# Mutating a minibinder against truncated ErmA

Our target was a truncated form of bacterial ErmA: MAFLLLHNYTDFILQRALGLLLMVEMDIKMLKKVPPLYFHPKPSVDSVLIVLERHQPLISKKDYKKYRSFVYKWVNREYRVLFTKNQFRQALKHANVTNINKLSKEQFLSIFNSYKLFH

We started from this minibinder: SDEEALDFIEAAFRAGEERDPDVRLLIEPDFDPRDEIVFTEVIPFRDTPDGPEVLGRYVRRRN

Predicted starting complex, target first:
Amino acid sequence: MAFLLLHNYTDFILQRALGLLLMVEMDIKMLKKVPPLYFHPKPSVDSVLIVLERHQPLISKKDYKKYRSFVYKWVNREYRVLFTKNQFRQALKHANVTNINKLSKEQFLSIFNSYKLFH
Amino acid sequence: SDEEALDFIEAAFRAGEERDPDVRLLIEPDFDPRDEIVFTEVIPFRDTPDGPEVLGRYVRRRN
Repeated sequence: MAFLLLHNYTDFILQRALGLLLMVEMDIKMLKKVPPLYFHPKPSVDSVLIVLERHQPLISKKDYKKYRSFVYKWVNREYRVLFTKNQFRQALKHANVTNINKLSKEQFLSIFNSYKLFH
Repeated sequence: SDEEALDFIEAAFRAGEERDPDVRLLIEPDFDPRDEIVFTEVIPFRDTPDGPEVLGRYVRRRN
């Protein structure tokens, strides 16, 4: 599934802490149009609707505090707080990252797993 | 803040799960002038053979 490839709002959310924190426990789906029977009053024509559904966690519950801290430092681009230069190069290489500004869900989780191994 | 939005989403899930454990959330995101994502309305619902059934409606206000 390509959460990062579907829609501008989905990509925008997953570039932020909120989206990265949600994605490990929830499926995030974007709806282009919602039938009127769902809502009163009807949604705006400019609105984008998101459906959240819980799934099995992608990380262990014991790692949630570490993950949350990692996410906040990552979105603030504090890479040298998280990694030495050599560790960072190895983490990106292992995740097959070609563009640090366009990570897939799997690539991001791979980088977090590398962080866990180094610390 | 993203943390406040996360807490709001979690509270809406818990409220819906008290009625049906298979609840899903429908969210209408919005933008504020500082280019932040905010959620103005969160609607827990469940799927039925006759279509979606709304279980609640929670409006997030800035006040």

Every structure and every effect on binding described here was computed, and none was measured.

## Step 1: I37M

We began in a binder loop with I37M, where Ile37 rested against the target's Phe12, Ile13 and Arg16. With this mutation introduced, predicted binding stayed about the same, so we kept the starting design. Met37 reached the target's Leu18 instead, and binder Pro52 lost its packing on target Tyr38. One hydrophobic contact seemed to have been traded for another.

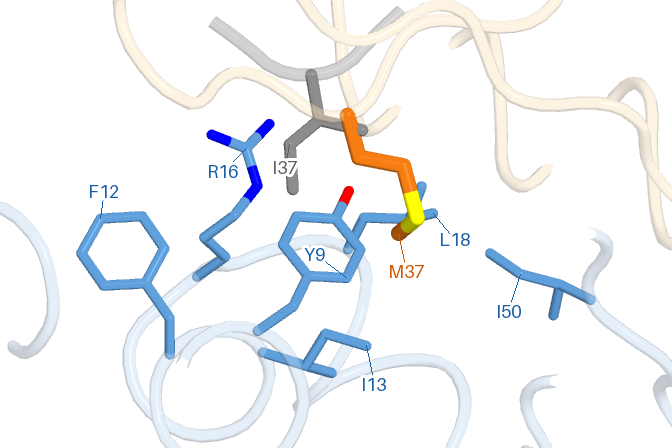
I37M near target Phe12, Ile13, Arg16 and Leu18, with the old side chain gray, the new one orange and target residues blue. Each close-up shows one of several predicted models, with close polar atoms joined by dashes; the text follows the consensus of the predictions, so the two can differ.

## Step 2: A5T and L6Y

In the binder's first helix, Ala5 touched the target's Leu18, while Leu6 lay against Leu18, Leu21 and Leu22. With A5T and L6Y, the starting design was far outperformed as a predicted binder, and we carried both forward.

Thr5 stayed on Leu18. Tyr6 kept Leu21 and Leu22 and added a hydrogen bond to target Glu25. Elsewhere, binder Asp2 bonded to the backbone of target Ala17, binder Asp7 formed a salt bridge with target Arg68, and binder Phe39 met target Ile50. Tyrosine plausibly suited a greasy patch with a polar rim, but we could not credit either mutation alone.

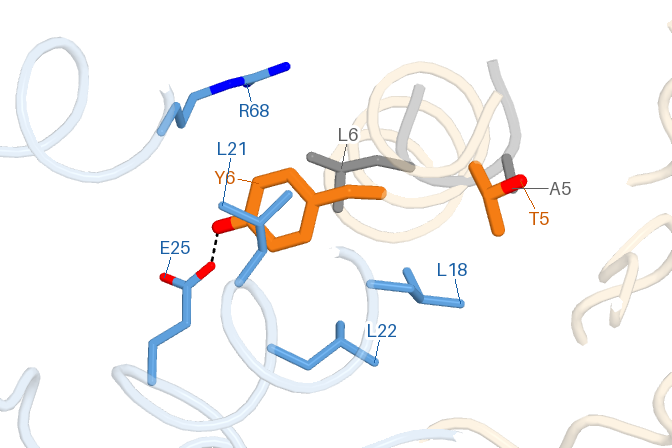
A5T and L6Y beside target Leu18, Leu21, Leu22, Glu25 and Arg68.

## Step 3: R24I and L25I

On the binder's first strand, Arg24 lay across target Val51 and Glu53, and Leu25 held target Leu52 through both packing and a backbone hydrogen bond. When R24I and L25I were modeled, the complex was greatly destabilized, and we dropped them. The binder could no longer be placed reliably. Perhaps two adjacent beta-branched side chains fitted poorly, but we had no trustworthy contacts to check.

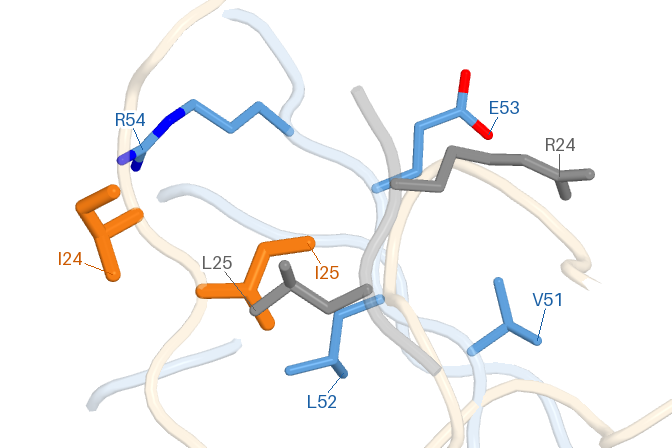
R24I and L25I laid onto the earlier design's pose, by target Val51, Leu52, Glu53 and Arg54.

## Step 4: D35M

Next came D35M, at a binder loop residue whose backbone hydrogen-bonded to target Arg16. Once it was introduced, predicted binding weakened sharply, so Asp35 stayed. Yet Met35 kept that bond and even added packing against target Phe12. The contacts did not explain the loss; aspartate may have helped shape the loop.

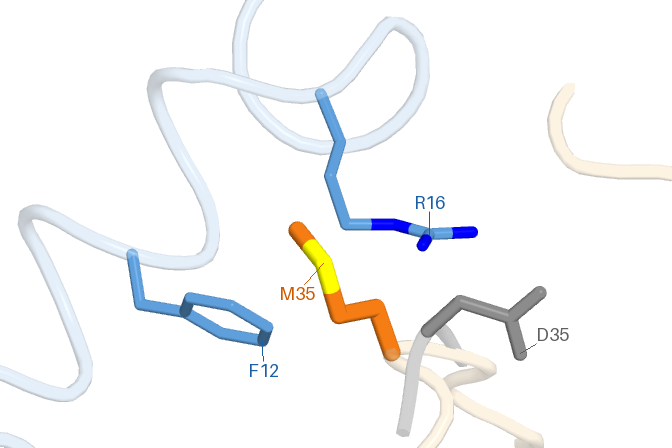
D35M with target Phe12 and Arg16.

## Step 5: F45I

F45I took us to the binder's second strand, where Phe45 leaned on target Val51. With this mutation in place, the best design so far remained the better predicted binder. Ile45 found no lasting contact with the target, probably because it lacked the reach of the aromatic ring.

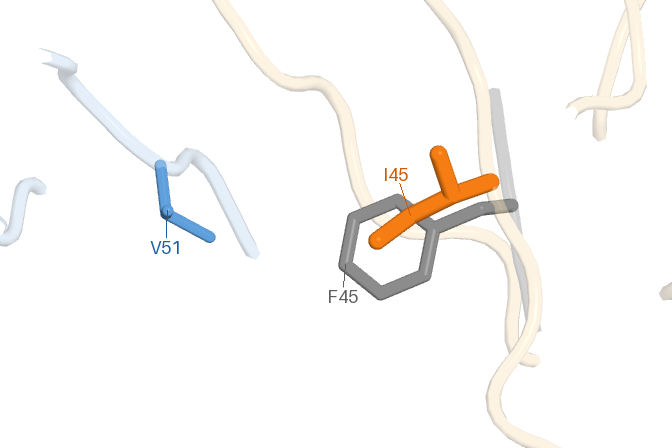
F45I next to target Val51.

## Step 6: I43L

On the same strand, binder Ile43 touched the target's Phe39. When I43L was modeled, the complex was essentially unaffected, and we kept isoleucine. Leu43 made no consistent target contact, which suggested that the packing on Phe39 had been worth little.

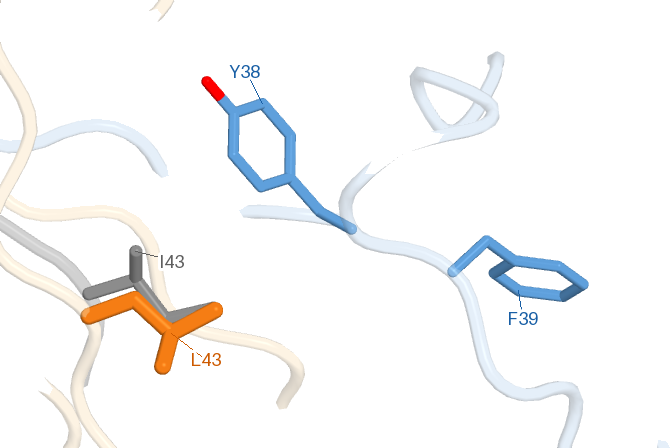
I43L near target Tyr38 and Phe39.

## Step 7: E28I and I43N

Binder Glu28 hydrogen-bonded to target Ser47 and rested on Leu49, while binder Ile43 met target Phe39. With E28I and I43N introduced, computed binding weakened, and neither was kept.

Ile28 only grazed Leu49, Asn43 had no steady partner, and binder Ile9 came away from target Met26 and Leu52. Since losing the Phe39 contact had just cost little, we might suspect position 28, where isoleucine could offer no side-chain hydrogen bond. Still, asparagine could have unsettled its own strand.

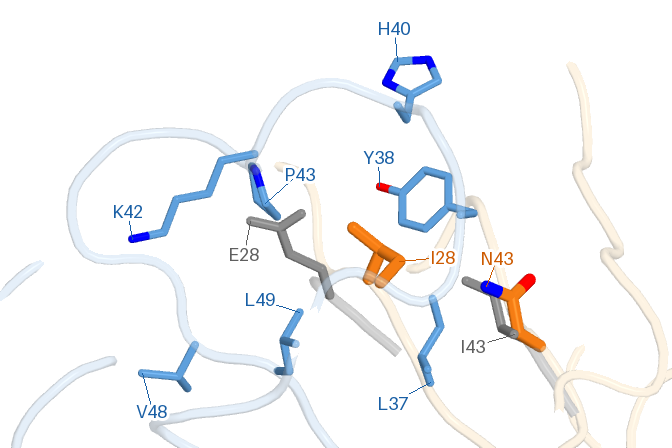
E28I and I43N among target Tyr38, His40, Val48 and Leu49.

## Step 8: R24K and I27V

Here binder Arg24 contacted target Val51 and Glu53, while binder Ile27 paired its backbone with target Ile50 and touched Leu52. With R24K and I27V, the best design so far was still expected to bind better, so it stayed.

Lys24 kept its packing and gained a salt bridge to Glu53, and binder Tyr6 settled against target Glu25. Val27 retained the backbone bond but packed on Ile50, and both it and binder Leu25 lost their packing on Leu52. Uncovering that leucine may have outweighed the new charge pair, though the mutations were not separated.

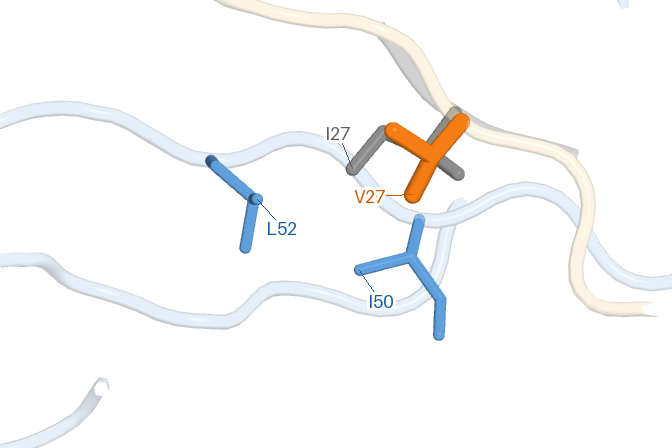
I27V with target Ile50 and Leu52.

## Step 9: D7Y and R14L

Back in the binder's helix, Asp7 made its salt bridge to target Arg68, and Arg14 just brushed target Arg54. When D7Y and R14L were modeled, the complex was severely destabilized, and we left both behind. No dependable binding arrangement emerged. Tyrosine could not supply the charge that had paired with Arg68, a possible cause, although the new leucine may also have contributed.

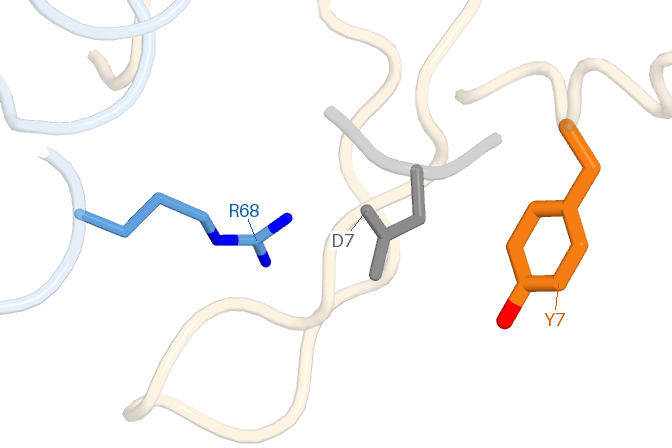
D7Y laid onto the earlier design's pose, near target Arg68.

## Step 10: E10V and E28N

Binder Glu10 formed a salt bridge with target Arg54, while sitting near the like-charged target Glu25. Binder Glu28 engaged target Ser47 and Leu49. Introducing E10V and E28N weakened predicted binding greatly, and both were discarded.

Val10 only skimmed target Glu25, Met26 and Arg54, and Asn28 kept Leu49 without the bond to Ser47. Any relief from repulsion apparently failed to repay the lost polar interactions, though we could not divide the blame.

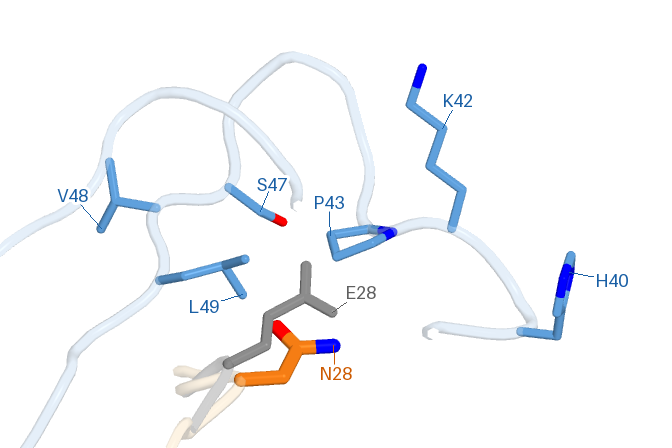
E28N beside target Ser47, Val48 and Leu49.

## Step 11: I43V

I43V returned us to binder Ile43 and its contact with target Phe39. With this mutation, the best design so far was roughly matched in predicted binding and kept its place. The shorter valine had no stable hold on the target, again suggesting that this contact was dispensable.

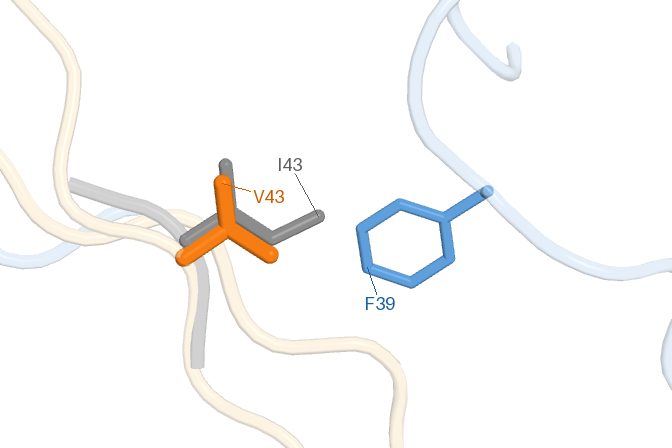
I43V near target Phe39.

## Step 12: L26H and P52I

Binder Leu26 nestled against target Phe39 and Leu49, whereas Pro52, on the binder's third strand, scarcely reached target Tyr38. When L26H and P52I were modeled, the complex was strongly destabilized, so we kept neither. The binder's placement was too uncertain to read contacts. A polar histidine facing two hydrophobic residues was a reasonable suspect, but replacing proline might also have disturbed the fold.

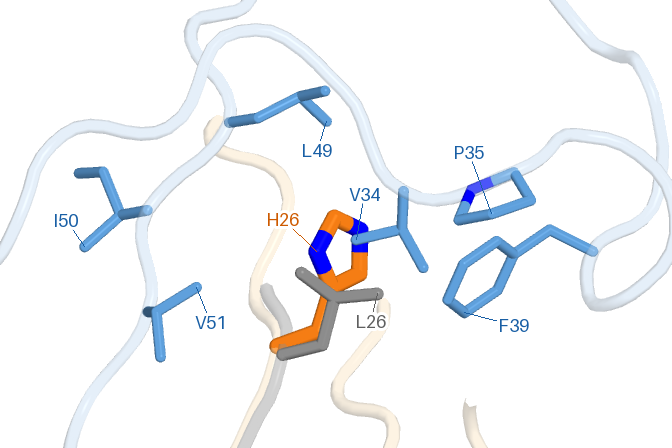
L26H among target Phe39, Leu49, Ile50 and Val51.

## Step 13: P29L

Pro29, on the binder's first strand, sat against target Tyr9, Val48 and Ile50. With P29L introduced, predicted binding improved greatly, and this became the best design so far.

Leu29 packed against Val48 and formed a backbone hydrogen bond with it. Binder Phe31 gained a backbone bond to target Asp46 and contact with Arg16, and binder Ile27 added packing on Ile50. Why might that be? Proline lacks a backbone amide hydrogen, so replacing it probably let the two strands pair further along. The gain came even though binder Ile9 lost contact with target Leu22, Met26 and Leu52.

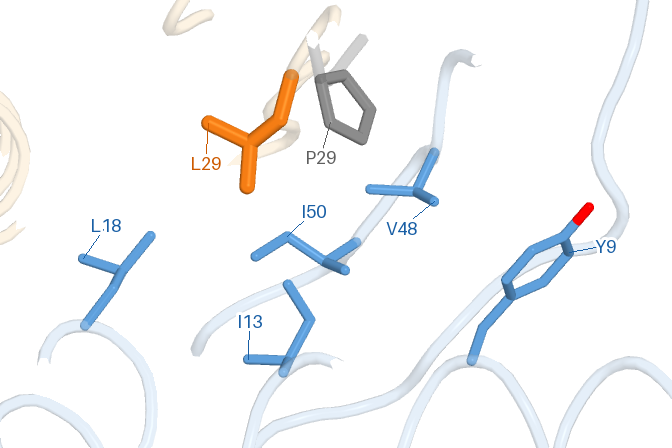
P29L with target Tyr9, Val48 and Ile50.

## Step 14: F13W

In the binder's helix, Phe13 lay against target Met26, Leu52, Glu53 and Arg54. When F13W was modeled, the complex was destabilized, and phenylalanine stayed. Trp13 touched the same residues, but binder Glu17 lost its packing on Arg54, and binder Arg14 no longer sat near that like charge. The larger ring may have disturbed the arrangement around Arg54.

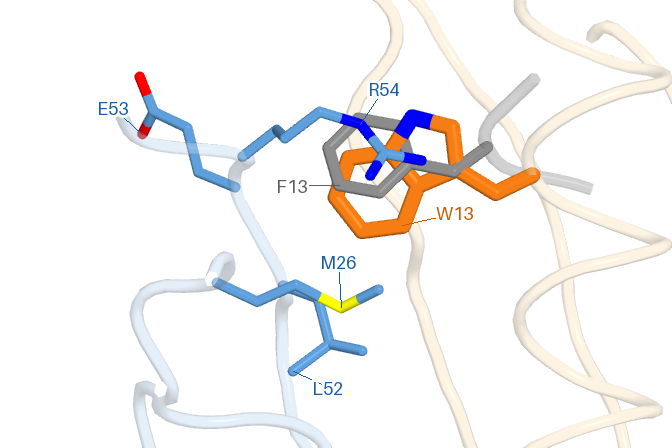
F13W against target Met26, Leu52, Glu53 and Arg54.

## Step 15: D30N

Asp30, on the binder's first strand, touched target Val45 and hydrogen-bonded to Ser47. With D30N introduced, computed binding stayed about level, and we retained aspartate. Asn30 made only glancing contact with target Asp46 and Ser47, and binder Asp35 lost its packing on target Phe12. These interactions apparently contributed little.

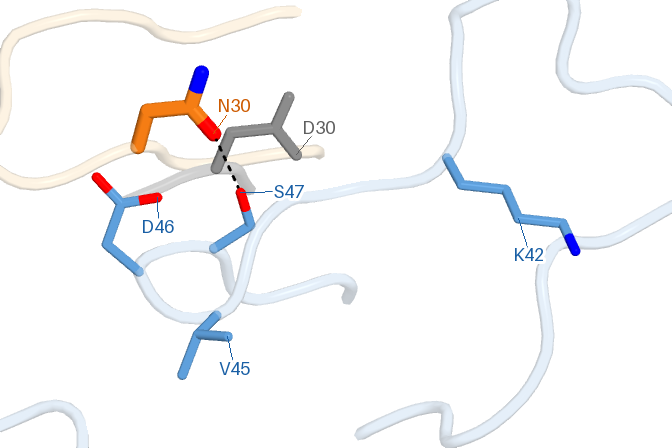
D30N near target Val45, Asp46 and Ser47.

## Step 16: F13W and D30S

This step paired F13W, at the binder ring facing target Met26 and Leu52 through Arg54, with D30S, at the aspartate touching target Val45 and Ser47. With both in place, the best design so far remained the stronger predicted binder and was retained.

Trp13 kept the ring's partners, and Ser30 still bonded to Ser47. Binder Glu10, Glu28 and Arg57 gained contacts with target Met26, Tyr38 and His40, respectively. However, binder Arg24 left target Val51, and binder Glu17 again lost its packing on Arg54. Given its result alone, tryptophan was the likelier cause.

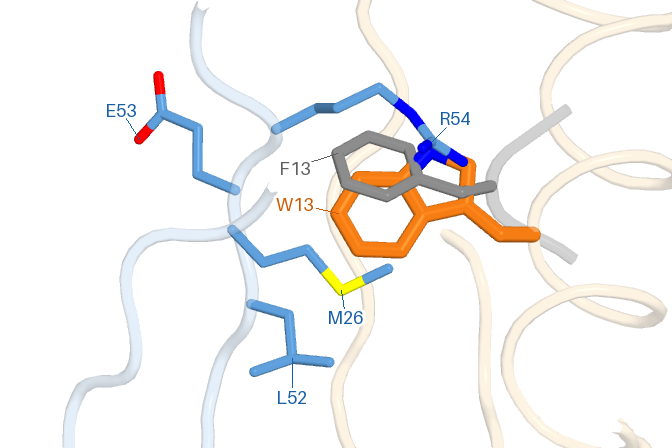
F13W in the double mutant, with target Met26, Leu52, Glu53 and Arg54.

## Step 17: E17G

Glu17, in the binder's helix, lay along target Arg54 and formed a salt bridge with it. Against E17G, the best design so far was by far the better predicted binder, so glutamate stayed.

Gly17 had no sustained target contact. Binder Phe13 lost target Glu53, binder Phe31 lost target Arg16, and binder Arg14 moved away from Arg54, although binder Ile9 regained its hydrophobic partners. Removing the salt bridge likely mattered, and glycine may also have loosened the helix.

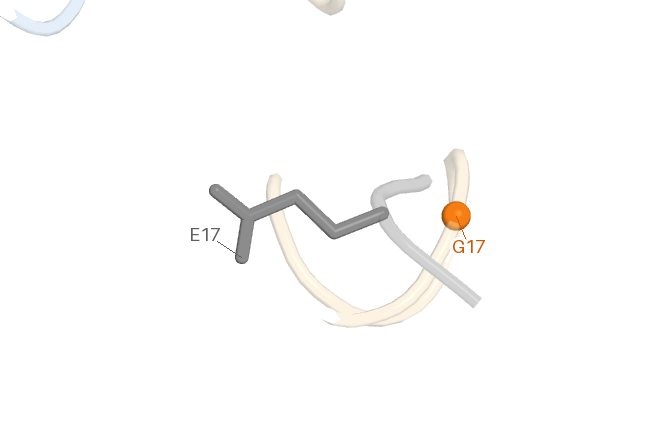
E17G with the old binder laid onto the new pose and no target residue close enough to draw.

## What the predictions favored

The best design overall carried A5T, L6Y and P29L, and was predicted to bind far better than the start, with a confidently modeled interface: SDEETYDFIEAAFRAGEERDPDVRLLIELDFDPRDEIVFTEVIPFRDTPDGPEVLGRYVRRRN

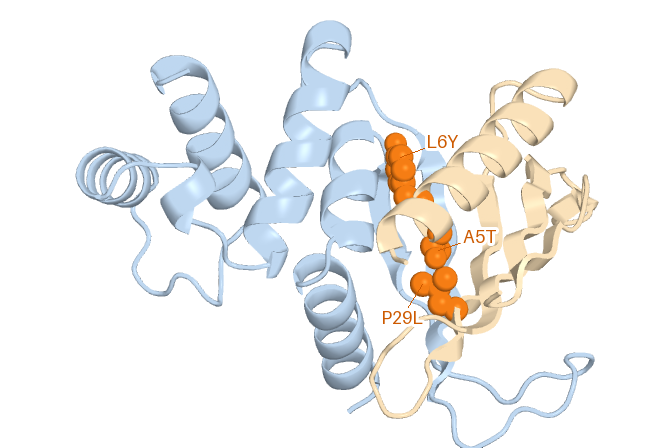
The final complex, with the target pale blue, the binder pale orange and the A5T, L6Y and P29L side chains as orange spheres.

So what did this target want? The predictions favored a binder strand whose positions 25, 27, 29 and 31 paired with the backbone of target Leu52, Ile50, Val48 and Asp46. Those positions carried hydrophobic side chains: leucine, isoleucine, leucine and phenylalanine, with position 29 able to donate a backbone hydrogen bond.

Along the binder's helix, they favored Thr5 and Tyr6 together over target Leu18, Leu21 and Leu22, and phenylalanine at 13 against target Met26 and Leu52. They also favored acidic residues at 7, facing target Arg68, and at 10 and 17, facing target Arg54, though of these only Glu17 was tested alone.

Binder positions 30, 37 and 43 tolerated conservative changes. The predictions argued against proline at 29, tryptophan at 13, glycine at 17, methionine at 35 and isoleucine at 45, and against the paired mutations involving positions 24 through 28. Extra contacts alone were a poor guide, since several variants gained some and were still predicted to bind more weakly.